# Shaping a nanobody against a DUF1488 protein

The starting design is a 121-residue nanobody (VHH) that lies against a strand, a helix and neighboring loops of its target, a DUF1488 domain-containing protein from Burkholderiaceae. All structures here, and the binding outcomes judged from them, are computed rather than measured.

Target sequence: MPLPSIYLTAPMASTDSEIWFSAFGFGWGYAAYALTPDTLREHLGAADTSHRQLLLAFELNRQRILRAVALCPLPLDGERVTLLPSDL

Starting nanobody: QGQLVESGGGLVQPGGSLRLSCADAGDTFSISPFAWYRQAPGKERELVARITTGGSTKYADFVKGRFTISRDNAKSTLYLQMNSLKPEDTAMYYCARFQDEPSGYAITIYWGQGTRVTVSA

Modelled complex:
Amino acid sequence: MPLPSIYLTAPMASTDSEIWFSAFGFGWGYAAYALTPDTLREHLGAADTSHRQLLLAFELNRQRILRAVALCPLPLDGERVTLLPSDL
Amino acid sequence: QGQLVESGGGLVQPGGSLRLSCADAGDTFSISPFAWYRQAPGKERELVARITTGGSTKYADFVKGRFTISRDNAKSTLYLQMNSLKPEDTAMYYCARFQDEPSGYAITIYWGQGTRVTVSA
């Protein structure tokens, strides 16, 4: 059987400066996520809360974020889930 | 590429206990996170518990303290101790190893073939 893989979509910055993205994989599922500016600054190395720095911090930590979401339970109702520092 | 082999499933009465094992024949056990998933007939596969390389654990809400995930790096074996079993726990149980792809853009999931747990009066 082919082995399933989990991927992240490209991130986008919301008007509230959250970073929105999704994770998906055949045989695993789909979930929508957000990272707050505080989490990106305090735990993922963003230099400030500008959209450019938040998106850069996401990309520099893509592998860590991917691992974290792969190990989270899928949300029951499809709502966007804020990824907490304890999940990282 | 290692193979994952689950064992320890069987038929048990409500309130009983089972210990599932998942042996990993590969050489990346100690650097990989693992999880147990389950799938009942007609339902989607769902996470039961996961454990990181550092030993941090997380459980689905339905576990409610009844199950314990653990790992033994020396034996390359993942465990799930299941206590106070209920008929609702009846399912095929799968272990999963999560492995970063070299590109850094994906995680590959290696699934075992599963072990069946049946909880009936």
């Amino acid at each position: 059987m082919p082995l399933p893989s989990i991927y992240l979509t490209a991130p986008m910055a919301s008007t509230d400066s959250e970073i929105w993205f999704s994770a998906f994989g055949f045989g695993w599922g789909y979930a929508a996520y957000a990272l707050t500016p505080d989490t990106l600054r305090e735990h993922l190395g963003a230099a400030d809360t500008s959209h450019r720095q938040l998106l850069l911090a996401f990309e520099l930590n893509r592998q860590r974020i991917l691992r974290a979401v792969a190990l989270c339970p899928l949300p029951l109702d499809g709502e966007r889930v804020t990824l907490l520092p304890s999940d990282l | 590429q290692g193979q994952l082999v689950e064992s320890g499933g069987g038929l048990v009465q409500p309130g009983g206990s089972l210990r599932l094992s998942c042996a990993d024949a590969g050489d990346t056990f100690s650097i990989s996170p693992f999880a147990w998933y389950r799938q009942a007939p007609g339902k989607e596969r769902e996470l039961v518990a996961r454990i990181t390389t550092g030993g941090s654990t997380k459980y689905a809400d339905f576990v409610k303290g009844r199950f314990t995930i653990s790992r033994d790096n020396a034996k390359s074996t993942l465990y799930l101790q299941m206590n106070s079993l209920k008929p609702e726990d009846t399912a095929m149980y799968y272990c999963a190893r999560f492995q970063d792809e070299p590109s850094g853009y994906a995680i590959t999931i290696y699934w075992g073939q599963g072990t069946r747990v049946t909880v009936s009066a």

Numbering runs sequentially along each chain and follows no antibody scheme. Residues belong to the nanobody unless marked as the target's.

The third binding loop, CDR3, makes backbone hydrogen bonds from I107 to target I6 and from I109 to target P4. The side chains of F98, I107 and I109 cover a largely nonpolar surface that includes target I6, L66, A70 and L71. Around them, D100 forms a salt bridge with target R67, K58 forms another with target D87, and P33 rests against target R67 and L71.

Each variant is built on the baseline, the best design so far, and compared with it.

## CDR3 and its neighbors

Variant 1 changes K to E at position 58, Y to Q at position 105 and I to N at position 107. With these substitutions, predicted binding goes down sharply. In the baseline, K58 pairs with target D87, Y105 lies against target R62, and I107 contacts target L66 and R67. The variant cannot be placed reliably, so its contacts are unknown. Repulsion between E58 and target D87 is one plausible cost and burial of polar N107 is another, but neither is tested alone.

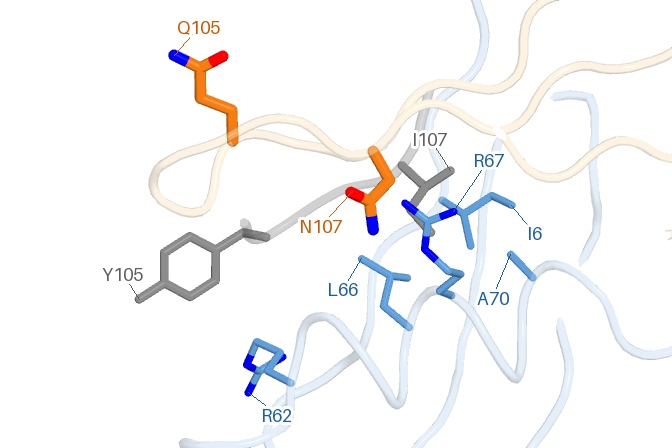
I to N at position 107 and Y to Q at position 105 are overlaid on the baseline pose, with old side chains gray, new ones orange and target I6, R62, L66 and R67 blue. These views use one predicted model apiece and draw its polar contacts as dashes; the text follows the consensus of the predictions, so the two can differ.

Variant 2 changes D to N at position 100, Y to K at position 105 and A to S at position 106. Per the model, this probably lowers affinity, and no dependable pose emerges. Asparagine lacks the charge that D100 offers target R67, while lysine puts a positive charge where Y105 meets target R62. Serine adds polarity beside target Y7. Any of these may contribute.

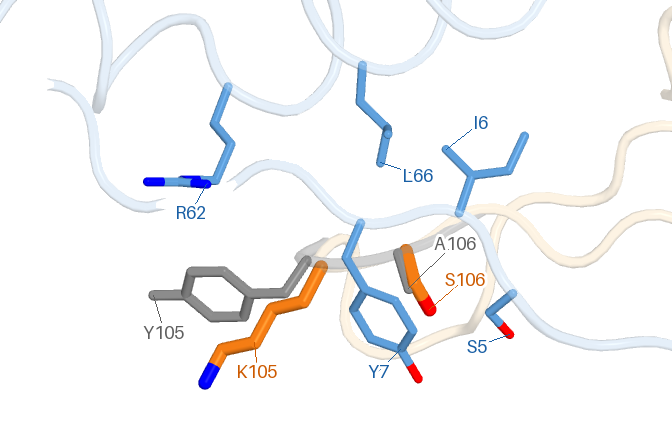
A to S at position 106 and Y to K at position 105 appear with target Y7 and R62.

Variant 3 changes T to Y at position 52, F to M at position 98 and Y to F at position 110. It is expected to bind less tightly than the baseline. Originally T52 grazes target L71, F98 covers target I6, A70 and L71, and Y110 leans on target L3. A bulky tyrosine at 52 might crowd the interface, but the new arrangement is too uncertain to assign a cause.

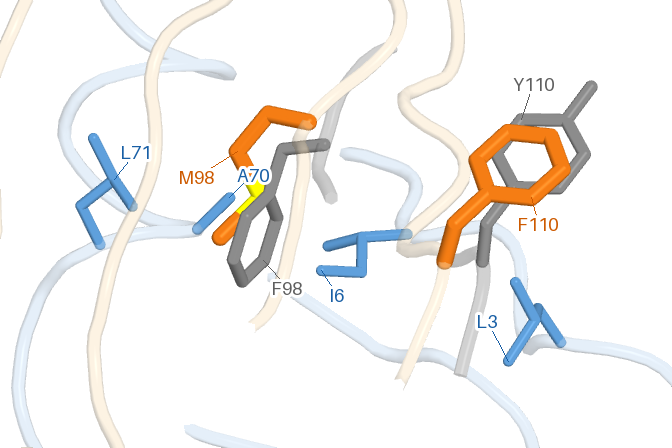
F to M at position 98 and Y to F at position 110 appear with target L3, I6, A70 and L71.

## Along the target's N-terminal strand

Variant 4 changes I to V at position 109, and predicted binding stays about where it was. Valine keeps the backbone hydrogen bond to target P4 and the contact with target I6, but no longer reaches target W28. That contact therefore seems dispensable. The baseline keeps I109.

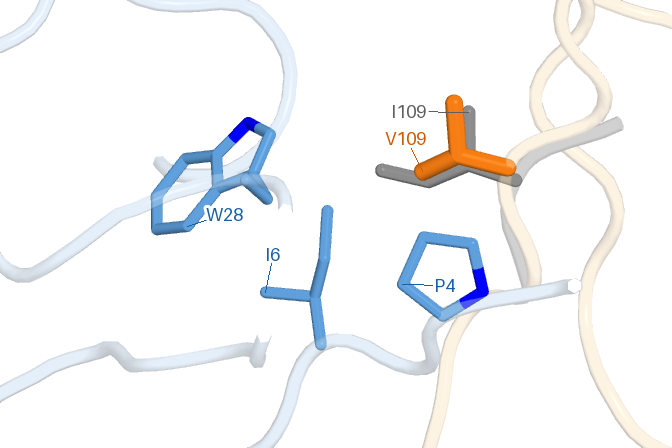
I to V at position 109 is shown with target P4, I6 and W28.

Variant 5 changes S to D at position 103, which in the model probably leaves affinity much the same. Neither residue makes a lasting contact with the target. The hydrogen bond from E101 to target S5 disappears without evident cost. The substitution is not carried forward.

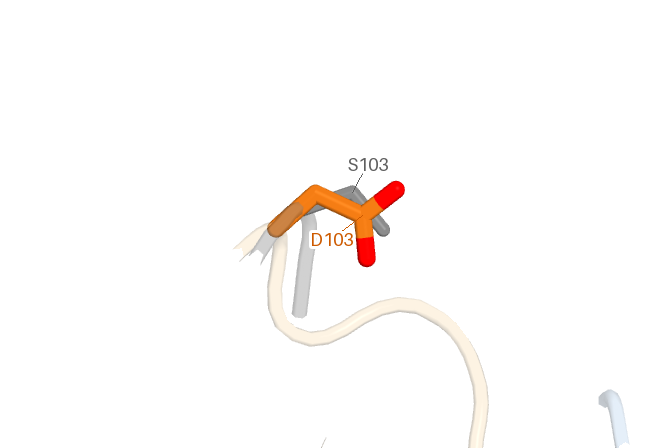
S to D at position 103 is shown with no target residue close enough to draw.

Variant 6 changes A to G at position 106 and is predicted to bind about as well as the baseline. Alanine rests on target Y7, whereas glycine only brushes target I6, Y7, Q63 and L66. Elsewhere, E101 gains a hydrogen bond to target Y7 and I109 loses touch with target W28. These small shifts may offset one another, and the baseline is unchanged.

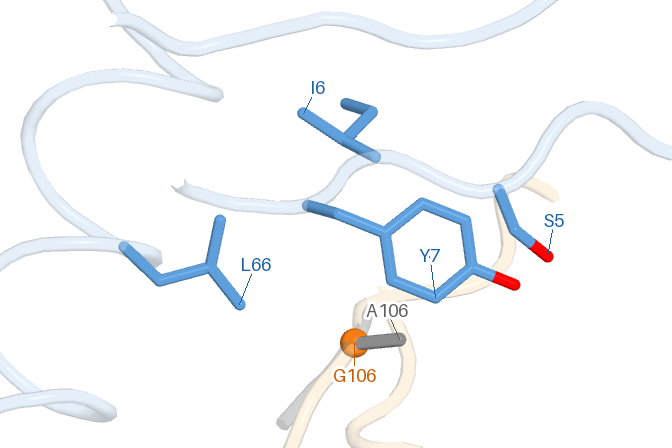
A to G at position 106 is shown with target S5, I6, Y7 and L66.

Variant 7 changes I to L at positions 31 and 107, and I to P at position 109. Computed binding goes down, and the pose is unresolved. I31 only skims target R67 in the baseline, but I107 and I109 both bond to the target's backbone. Proline has no amide hydrogen and restricts the chain, so it could disrupt the pairing with target P4. The differently branched leucines may also matter.

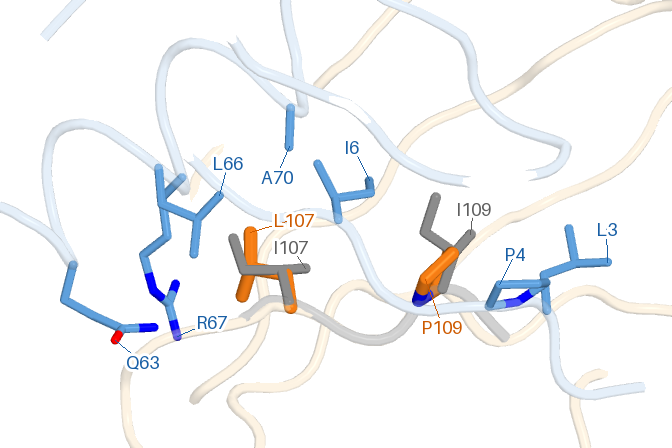
I to L at position 107 and I to P at position 109 appear with target P4, I6, L66 and R67.

Variant 8 changes G to E at position 104, Y to F at position 105 and I to W at position 107. According to the model, affinity probably falls a long way. In the baseline, G104 sits lightly against target R62, Q63 and L66, Y105 meets target R62, and I107 fits against target L66 and R67. Glutamate and tryptophan both need much more room, so crowding is a reasonable guess, though there is no trustworthy pose to confirm it.

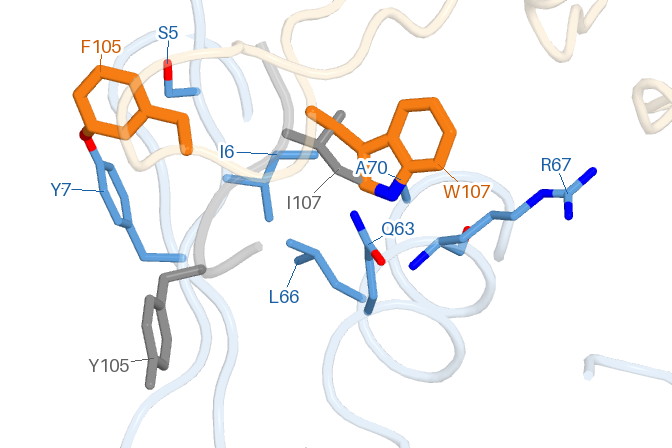
I to W at position 107 and Y to F at position 105 appear with target I6, Y7, L66 and R67.

Variant 9 changes I to Q at position 109 and is expected to hold the target less tightly than the baseline. Isoleucine contacts target I6 and W28, while the placement of glutamine remains uncertain. Since valine is tolerated here, the site appears to prefer a branched, nonpolar side chain to an amide that needs water or hydrogen-bond partners.

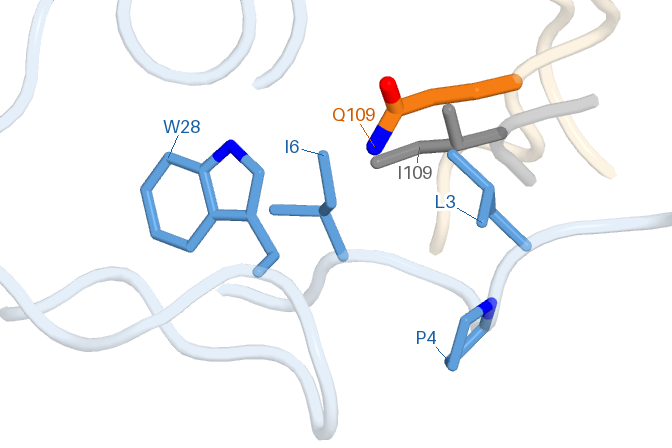
I to Q at position 109 is shown with target L3, P4, I6 and W28.

Variant 10 changes A to L at position 106, and modelled binding goes down. The methyl group of alanine fits against target Y7, but the leucine variant finds no convincing pose. Together with the neutral glycine result, this suggests that space is limited, so a larger hydrophobic group hinders the fit.

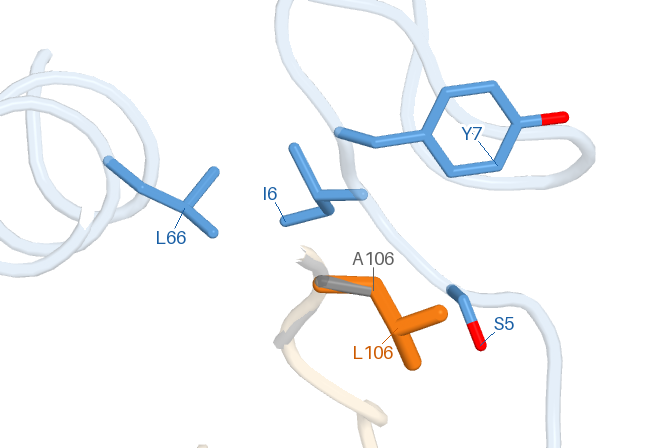
A to L at position 106 is shown with target S5, I6, Y7 and L66.

## The target helix and the loop beyond it

Variant 11 changes Y to D at position 105. Per the model, this probably has little effect on affinity. The ring's contact with target R62 is lost, and aspartate makes only glancing contact with target I6, Y7 and L66. Tolerance of so different a residue suggests that the ring contributes little. The starting design remains the baseline.

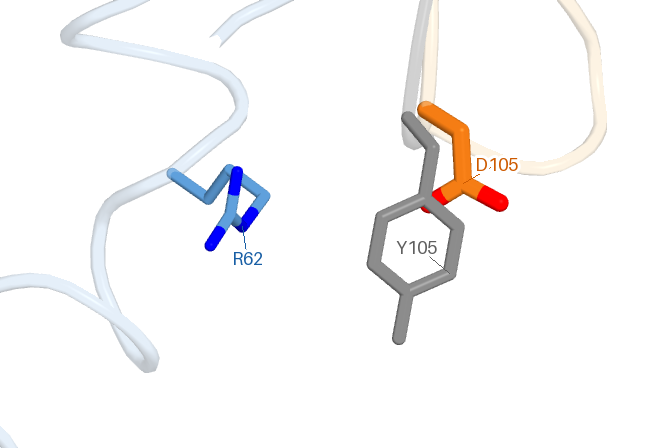
Y to D at position 105 is shown with target R62.

Variant 12 changes F to V at position 98 and is predicted to bind far more tightly than the baseline. Phenylalanine contacts target I6, A70 and L71, while valine contacts target R67, A70 and L71. The effects spread well beyond this position: A35 now meets target L71, R50 forms a salt bridge with target D87, and T52 reaches target L88. Meanwhile P33 loses contact with target L71, Y105 with target R62, and I107 with target R67.

A likely reading is that the large ring props the surfaces apart, and compact valine lets CDR1 and CDR2 settle onto the target. A residue can look well packed and still obstruct a better overall fit. This variant becomes the baseline.

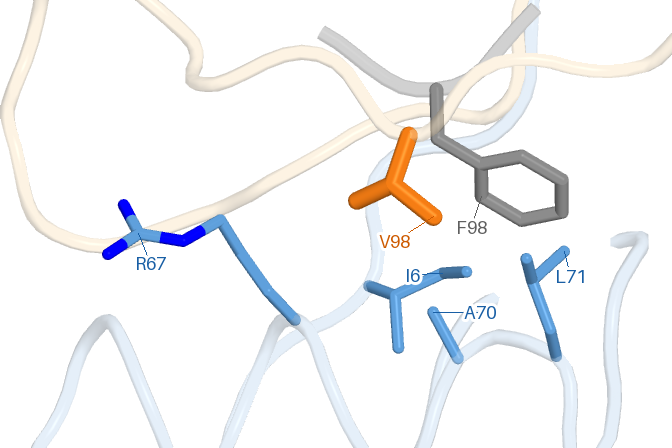
F to V at position 98 is shown with target I6, R67, A70 and L71.

Variant 13 changes A to G at position 106, I to V at position 109 and Y to R at position 110. With this combination, predicted binding goes up. Glycine again gives up close contact with target Y7. I109, which in the current baseline lies on target I6 and L71, becomes a valine on target A70 and L71. Tyrosine and arginine at 110 both merely graze target L3.

Elsewhere, P33 regains target L71, and framework residue Y37 hydrogen-bonds to that leucine's backbone. S56 loses its hydrogen bond to the backbone of target S86, and V98 leaves target A70. Smaller side chains may allow closer seating around target L71, but no single substitution can be credited: those at 106 and 109 are individually neutral on the starting design, and R110 is never tested alone. All three enter the new baseline.

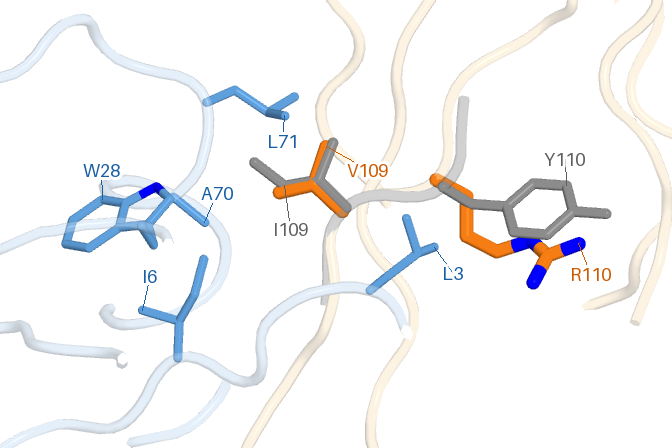
I to V at position 109 and Y to R at position 110 appear with target L3, I6, A70 and L71.

Variant 14 changes T to S at position 52, V to F at position 98 and E to D at position 101. In the model, this probably lowers affinity greatly. T52 sits against target D87 and L88, whereas serine only skims target L71 and L88. Position 98 trades target R67 for A70 while keeping L71. Both A35 and Y37 lose target L71, and the I107 side chain loses target I6.

There are gains too: D101 hydrogen-bonds to target Y7 as well as S5, D100 bonds to target Q63, and R50 touches target L71. These evidently do not compensate. Variant 12 makes the restored phenylalanine the leading suspect, although the other substitutions may share the cost.

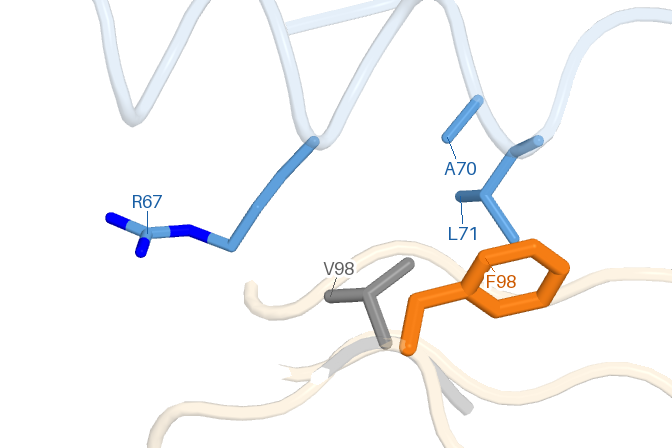
V to F at position 98 is shown with target R67, A70 and L71.

## Across CDR3 and into CDR1

Variant 15 changes R to N at position 97, G to L at position 106 and T to L at position 108. It is expected to bind much less tightly than the baseline, and its pose cannot be established. Beforehand, R97 brushes target L71, G106 lies lightly between the target's strand and helix, and T108 rests on target L3. The result fits the apparent shortage of room at 106 in variant 10, but the effects at 97 and 108 cannot be separated from it.

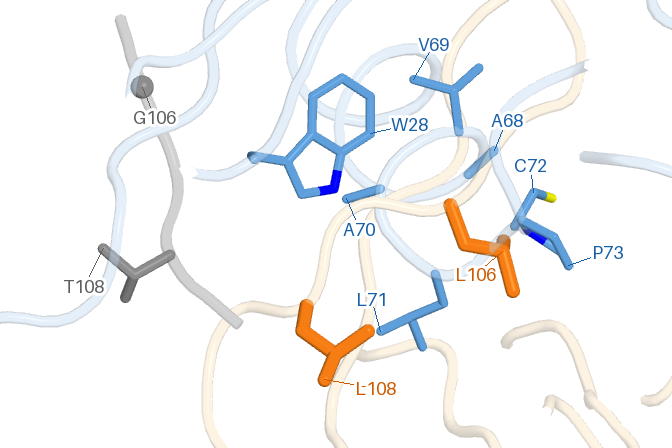
T to L at position 108 and G to L at position 106 are overlaid on the baseline pose with target W28, A70, L71 and P73.

Variant 16 changes G to D at position 104, and computed binding goes down. Glycine scarcely touches target Q63, while aspartate lies against target Y7 and hydrogen-bonds to it. Y105 gains a backbone hydrogen bond to target Q63 and R110 settles on target L3, but P33 loses target L71. The contacts alone do not explain the decline. The loop may need glycine's conformational freedom, or stripping water from the carboxylate may be costly.

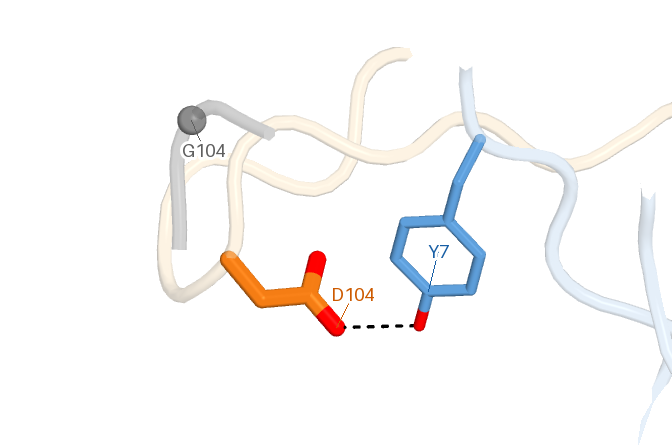
G to D at position 104 is shown with target Y7, with the baseline overlaid on the new pose.

Variant 17 changes P to L at position 33. Per the model, this probably causes a large loss of affinity. Proline fits against target R67 and L71, while leucine makes only slight contact with the latter. R50 loses its salt bridge to target D87, and T52 separates from target D87 and L88. New contacts from D100, E101 and R110 to target Q63, Y7 and L3, respectively, do not make up the difference. The compact, rigid proline may help seat CDR2 against the target's C-terminal end.

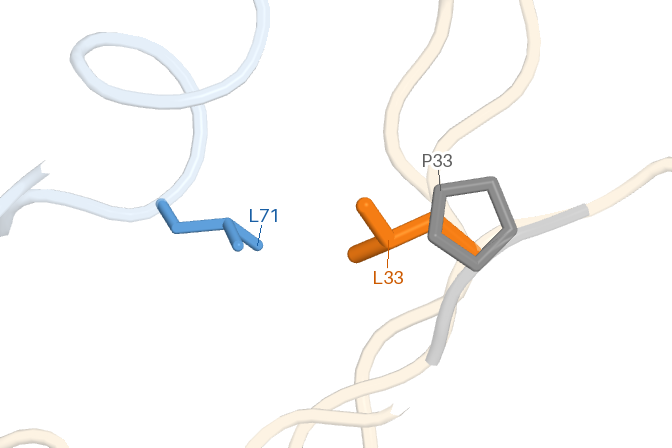
P to L at position 33 is shown with target L71, with the baseline overlaid on the new pose.

## The whole interface

The best design overall is variant 13, which carries F to V at position 98, A to G at position 106, I to V at position 109 and Y to R at position 110. It is predicted to bind far better than the starting design, with moderate confidence in the modelled interface.

Final nanobody: QGQLVESGGGLVQPGGSLRLSCADAGDTFSISPFAWYRQAPGKERELVARITTGGSTKYADFVKGRFTISRDNAKSTLYLQMNSLKPEDTAMYYCARVQDEPSGYGITVRWGQGTRVTVSA

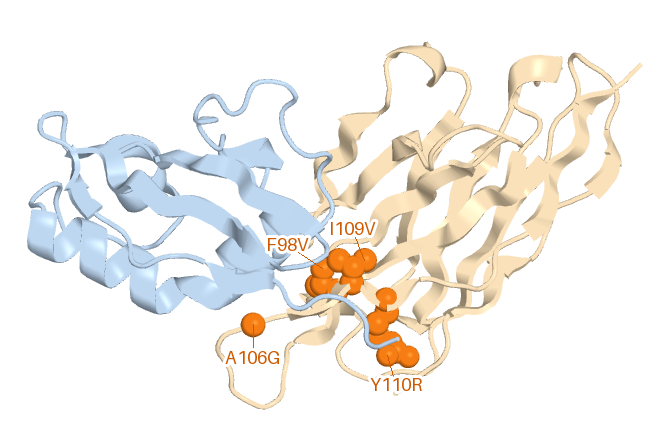
The final complex has the target in pale blue and the nanobody in pale orange, with side chains that differ from the start as orange spheres.

The predictions favor a binder that surrounds target L71 with compact, nonpolar side chains, here P33, A35, V98 and V109, while Y37 bonds to that leucine's backbone. Valine at 98 and proline at 33 have the strongest support from single substitutions. I107 pairs with the backbone of target I6 and offers an aliphatic side chain to target I6, L66 and A70. Every variant that replaces it fares worse, though always alongside other substitutions.

Around this core, the favored model matches charges, with acidic D100 facing target R67 and basic R50 and K58 facing target D87. T52 adds contact with target D87 and L88. Positions 103 and 105 look more permissive, since each accepts aspartate in the starting design.

The predictions also favor glycine at 104 and glycine or alanine at 106. They argue against phenylalanine at 98, leucine at 33 or 106, aspartate at 104 and polar glutamine at 109. In these models, extra hydrogen bonds to target Y7 or Q63 do not repay a poorer fit around target L71.